Designing a nanobody against the FZ domain of Frizzled and smoothened-like protein A

Our target is the FZ domain of Frizzled and smoothened-like protein A from Dictyostelium discoideum: NSDAFCQKKTITSICDPYLFNTDSIYIFNSTTTQESIELEIKRLLGFFSMLPSTCQVPSTYRLICNQYFQTCVPISKTDNSSTIAIPLRPCRESCDYGNGICGTQSITPCTGTFTEPTIYKFPVTSNVFDLSSLGGPSNYDLQCLNI

Our starting binder is a nanobody of 124 residues: QVQLVESGGGLVQAGGSLRLSCAASGFTGDFSVTGWYRQAPGKQRELVAAISSLGYTYYGDSVKGRFTISRGNAKNTVYLQMNSLSVEDTAVYYCARREFSLDDPTIEPSDLYWGQGTQVTVSS

The site centres on a helical stretch of the target, with charged Lys42 and Arg43 at one end, tiny Gly46 in the middle, and hydrophobic Phe47 and Met50 beyond. Every structure here is computed, and every outcome reflects a predicted interface score, with no affinity measured.

Numbering runs sequentially along each chain and follows no antibody scheme. Replacements are always in the binder, and the residues they touch are the target's. Each candidate is compared with the best design so far, the parent.

We begin with S52A in CDR2, where the serine rests against target Phe47. The modelled interaction gets weaker, and the nanobody has no reliable placement. The hydroxyl may help shape the loop, but the contacts cannot tell us.

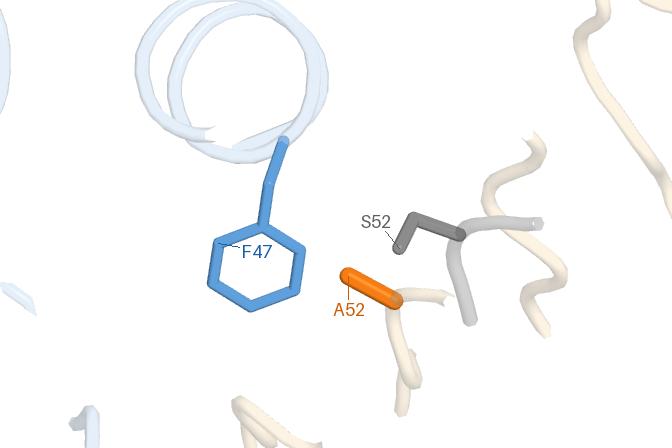
S52A beside target Phe47, with the old side chain gray, the new one orange and the target blue. Each close-up shows one of several predicted models, with close polar atoms joined by dashes; the text counts only contacts that most of the models share.

Next come R98E and L102N in CDR3. Arg98 grazes Ser49 and Met50, while Leu102 lies against Leu39, Lys42 and Arg43. The candidate scores about level, so the parent stays. Glu98 meets Met50, and Asn102 keeps Leu39 and hydrogen-bonds to Arg43, perhaps offsetting packing lost here and elsewhere.

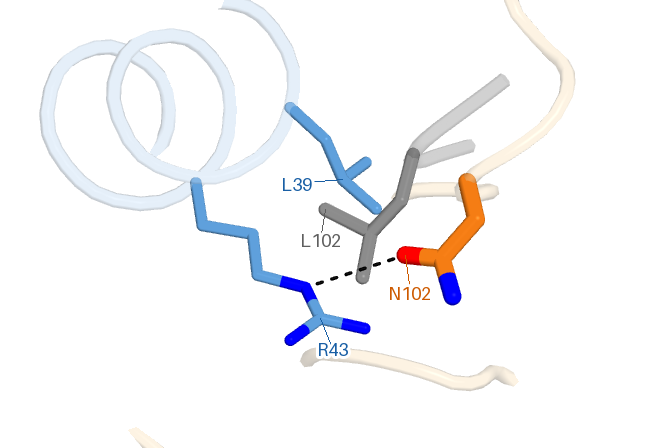
L102N near target Leu39 and Arg43, with the old binder laid onto the new pose.

Now take F31W with Y58F. Phe31 in CDR1 touches Arg43 and Gly46, and Tyr58 in CDR2 covers Phe47, Leu51 and Pro52. This pair comes out behind in the prediction. With no trustworthy pose, either the larger ring or the missing hydroxyl could be responsible.

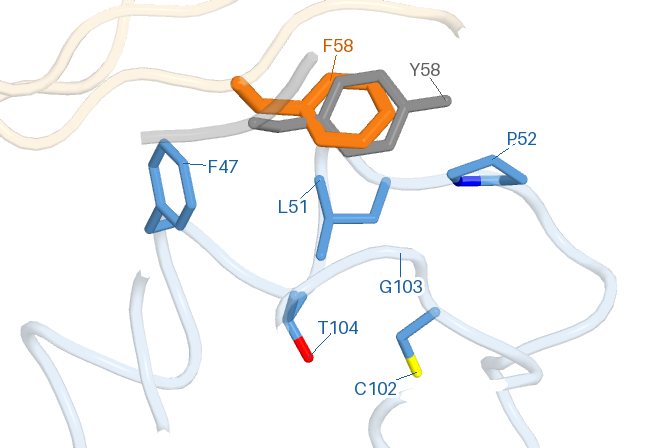
Y58F among target Phe47, Leu51 and Pro52.

F31L and V33I change that same phenylalanine and a CDR1 valine that sits on Phe47 and Met50. The candidate scores far below the parent, and its placement is uncertain. Both replacements remain hydrophobic, so shape probably matters at one or both positions.

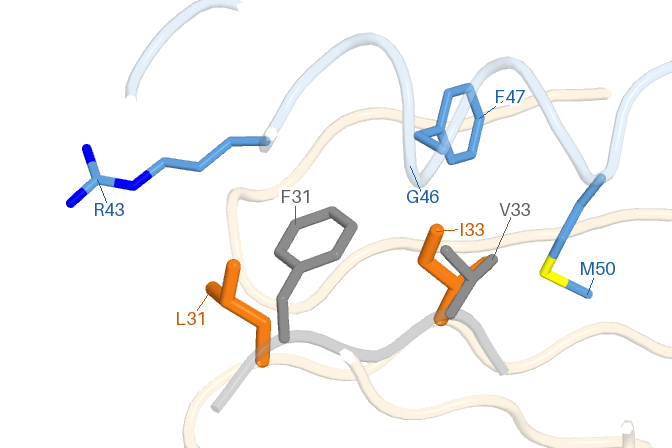
F31L and V33I with target Arg43, Gly46, Phe47 and Met50.

Y58F, at the tyrosine over Phe47, Leu51 and Pro52, is now paired with F100N, at a CDR3 ring lying on Gly46. The modelled interaction gets much weaker, with no dependable pose. Glycine leaves a helix surface open for packing, which polar asparagine may cover poorly, though its effect is not isolated.

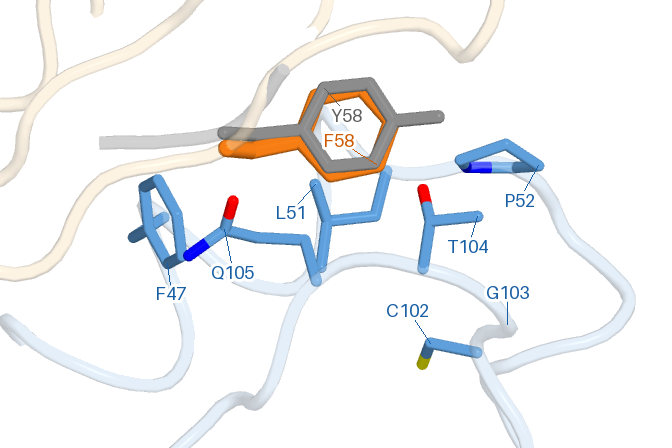
Y58F with target Phe47, Leu51, Pro52 and the stretch from Cys102 to Gln105.

What about F100I alone, at that Gly46 contact? The prediction is essentially unchanged, and we keep the parent. Ile100 still covers Gly46, so an aromatic ring seems unnecessary. Elsewhere, hydrogen bonds to target Ser49, Gly103 and Thr104 appear while some packing disappears.

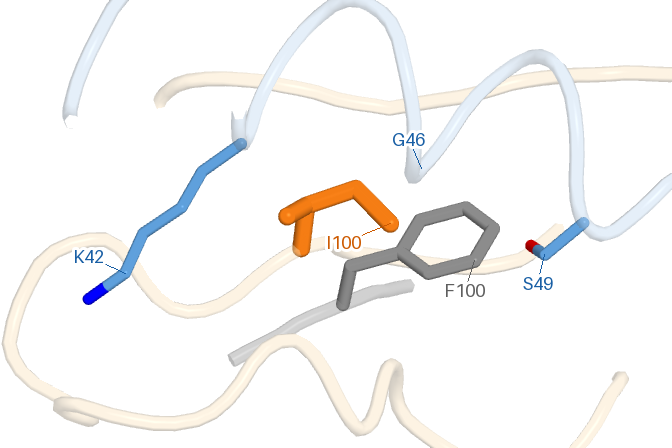
F100I beside target Lys42, Gly46 and Ser49.

Consider L54A and I107G. Binder Leu54 in CDR2 leans on Arg43, and binder Ile107 in CDR3 on Leu45. This candidate comes out ahead in the prediction and becomes the parent. Ala54 has no lasting contact and Gly107 only brushes Lys42, but binder Arg98 now hydrogen-bonds to Ser49 and binder Leu112 reaches Met50. Removing bulk may let the loops settle differently, though we cannot say which replacement matters.

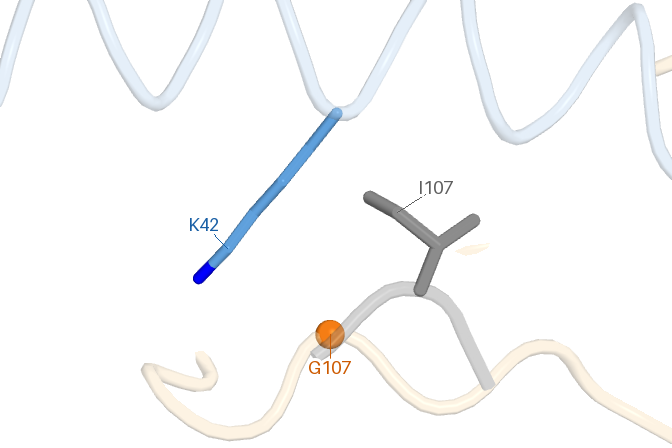
I107G near target Lys42, with the old binder laid onto the new pose.

We then combine F31Y with F100I, where the old rings touch Arg43 and Gly46 respectively. The modelled interaction gets stronger, and both are carried forward. Tyr31 keeps the packing and adds a hydrogen bond to the Arg43 backbone, Ile100 stays on Gly46, and binder Ala50 meets Phe47. Since F100I alone made little difference in the earlier parent, the new hydroxyl is the likelier contributor.

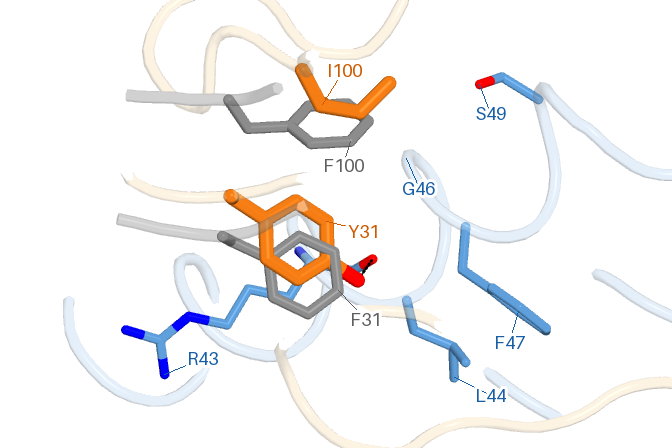
F31Y and F100I with target Arg43, Leu44, Gly46, Phe47 and Ser49.

A54V and G107V put valines at two positions that currently have no stable contact. The score hardly moves, and neither is kept. Val54 skims Arg43 and Val107 rests on Lys42, so added contact need not bring a predicted gain.

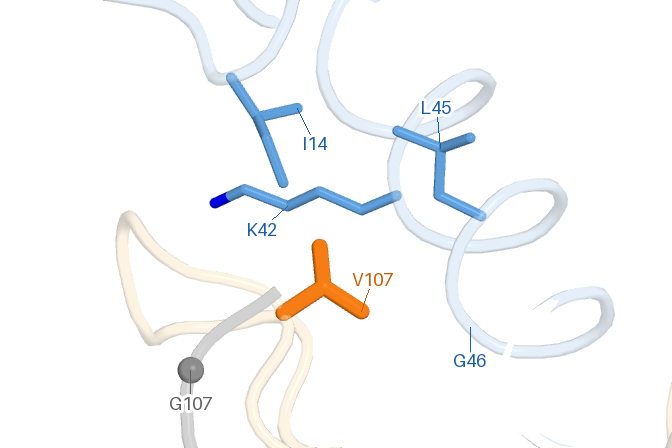
G107V near target Ile14, Lys42, Leu45 and Gly46, with the old binder laid onto the new pose.

In CDR1, D30S changes a residue with no regular partner, and Y31F changes the tyrosine bonded to the Arg43 backbone. The candidate is inferior by the score. Phe31 still touches Arg43 but cannot make the hydrogen bond, a plausible cause. Binder Tyr37 and Ala50 also lose their packing.

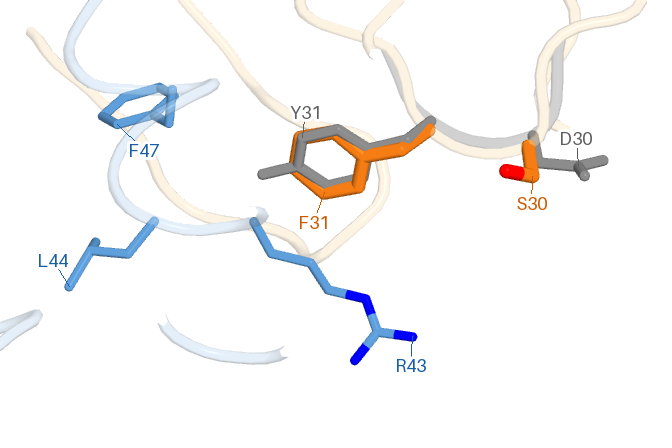
D30S and Y31F with target Arg43, Leu44 and Phe47.

Next are S32Y and P105D. Ser32 in CDR1 makes no consistent contact, while Pro105 in CDR3 sits against Lys42. The result falls below the parent's score. Neither new side chain engages the target, although aspartate could in principle pair with lysine. Binder Tyr31 also shifts its bond from the backbone of Arg43 to the side chain, which may contribute.

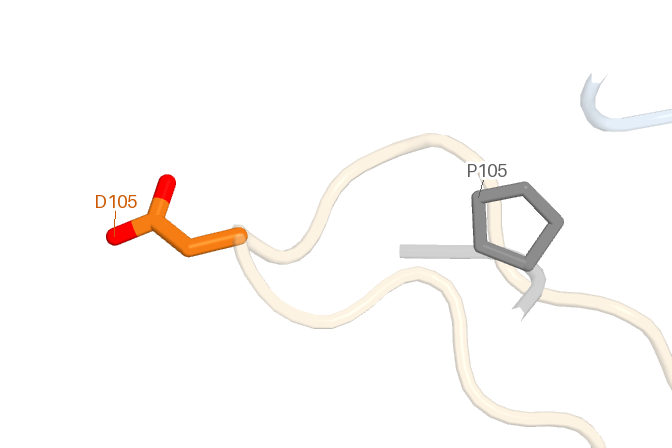
P105D, with the old binder laid onto the new pose and no target residue close enough to draw.

P105D, at the Lys42 contact, now comes with D103S, at a CDR3 aspartate without a steady partner. The prediction is roughly a tie, and the parent stands. Both new residues graze Lys42, and the backbone of binder Leu102 bonds to it. Asp105 thus seems tolerable in this company, perhaps because the loop's net charge is preserved.

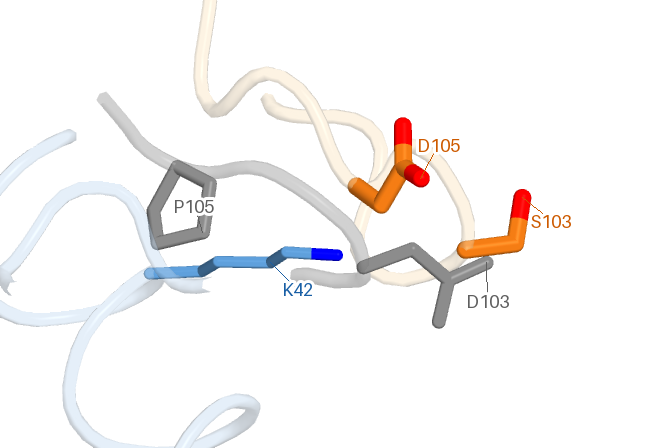
D103S and P105D near target Lys42, with the old binder laid onto the new pose.

Back in CDR2, we have A50Y and T57L. Ala50 touches Phe47, and Thr57 hydrogen-bonds to Ser106. The modelled interaction stays about the same, so neither is adopted. Tyr50 spans Phe47 and Met50, but Leu57 gives up the bond, and the binder's framework residues Tyr37 and Leu47 lose Met50 and Leu51. Gains and losses appear to cancel.

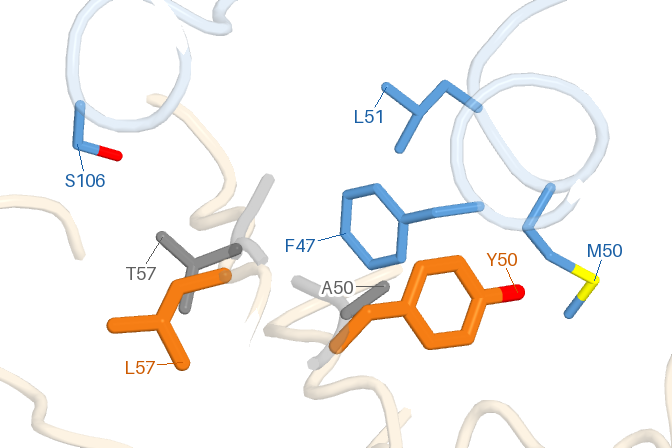
A50Y and T57L with target Phe47, Met50, Leu51 and Ser106.

A50F changes the same alanine, alongside Y56E, whose tyrosine lies among target Arg43, Leu44, Phe47 and Ile107. This candidate comes out far behind in the prediction. Phe50 touches Met50 instead of Phe47, Glu56 loses Arg43, and the same framework contacts vanish. Since a ring at position 50 was tolerated before, a charge among hydrophobic neighbours is the stronger suspect, though unproven.

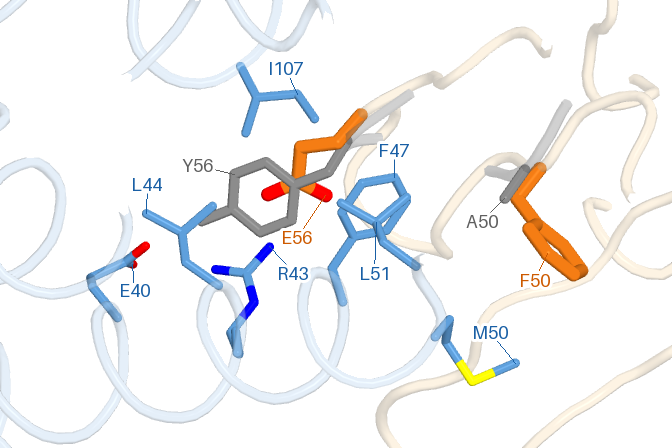
A50F and Y56E with target Glu40, Arg43, Leu44, Phe47, Met50 and Ile107.

Now G29V accompanies Y31F in CDR1. Gly29 has no persistent contact, while Tyr31 packs and bonds at Arg43. By the score, the candidate is far inferior. Phe31 keeps only the packing, and binder Arg98 loses its bond to the Ser49 backbone, despite new bonds from CDR2. The missing hydroxyl probably costs something, and valine may also restrict a loop that relies on glycine's flexibility.

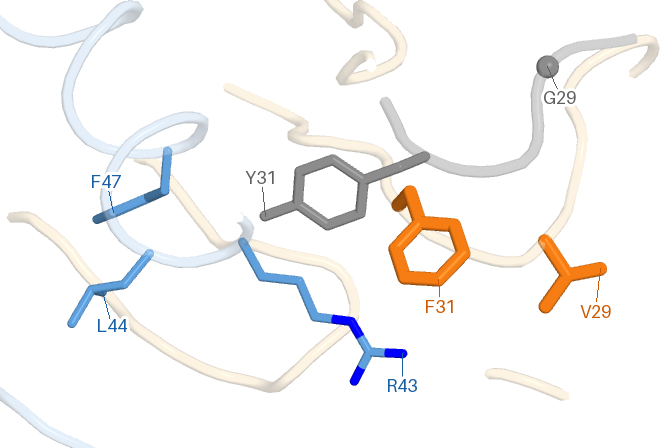
G29V and Y31F with target Arg43, Leu44 and Phe47.

P105Y replaces only the CDR3 proline resting on Lys42. It scores above the parent and takes its place. Tyr105 reaches across Ile14, Lys42, Leu45 and Gly46, and the backbone of binder Leu102 gains a hydrogen bond to Lys42. Here the credit belongs to one replacement, probably because its broad ring covers nonpolar surface that proline could not reach.

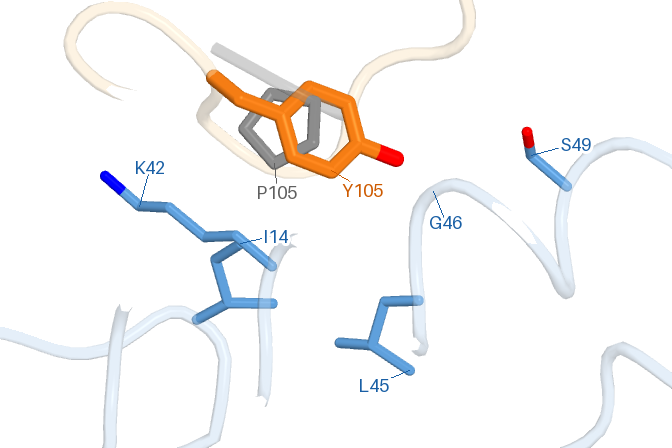
P105Y with target Ile14, Lys42, Leu45, Gly46 and Ser49.

A50V enlarges the CDR2 alanine beside target Phe47. The candidate is about even in the prediction, so alanine stays. Val50 touches Phe47, Met50 and Leu51, but binder Tyr58, Tyr37 and Leu47 lose those respective contacts. Valine seems merely to take over its neighbours' work.

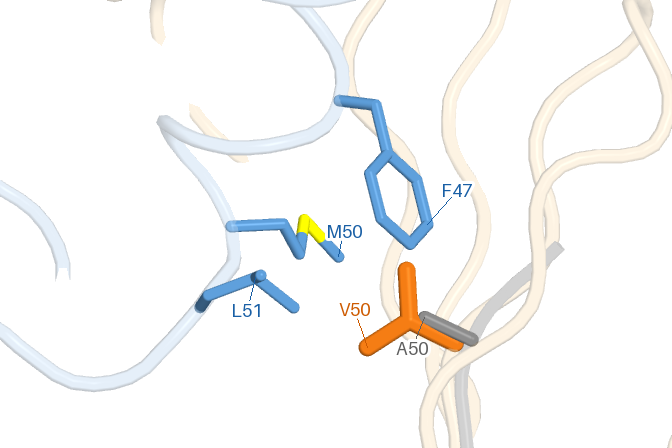
A50V with target Phe47, Met50 and Leu51.

The best design overall carries F31Y, L54A, F100I, P105Y and I107G. It scores far above the start, and its interface is confidently predicted. Here is its sequence: QVQLVESGGGLVQAGGSLRLSCAASGFTGDYSVTGWYRQAPGKQRELVAAISSAGYTYYGDSVKGRFTISRGNAKNTVYLQMNSLSVEDTAVYYCARREISLDDYTGEPSDLYWGQGTQVTVSS

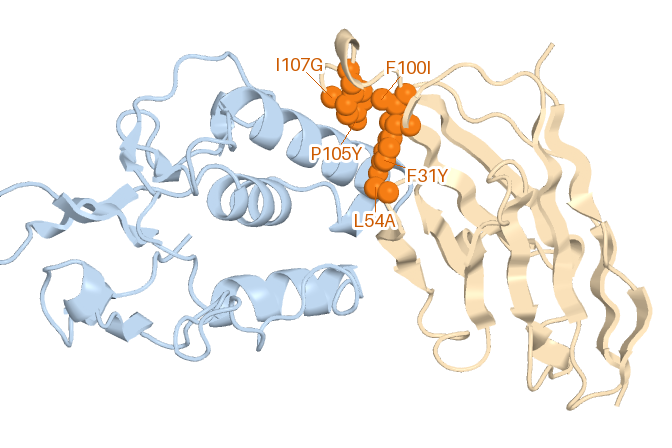
The final complex, with the target pale blue, the binder pale orange and the side chains that differ from the start as orange spheres.

So what does this target want? The predictions favor hydrophobic cover over its Phe47, Met50 and Leu51, supplied by binder Val33, Tyr37, Leu47, Tyr56, Tyr58 and Leu112, with Ser52 retained and alanine sufficient at position 50. Along the helix, they favor a hydrophobic side chain at binder position 100 over Gly46, and a tyrosine at 105 spanning Ile14 and Leu45, with Leu102 nearby on Leu39. They also favor well-placed hydrogen bonds, especially from binder Tyr31 to the Arg43 backbone, accompanied in the final model by Arg98 to Ser49 and Tyr56 to Glu40. Binder positions 54 and 107 can stay small.

The predictions argue against removing the hydroxyl at binder position 52 or 31. They also caution against a charge at 56, asparagine at 100, phenylalanine at 58 and reshaping CDR1, although all of these warnings except the one for Ser52 rest on paired replacements.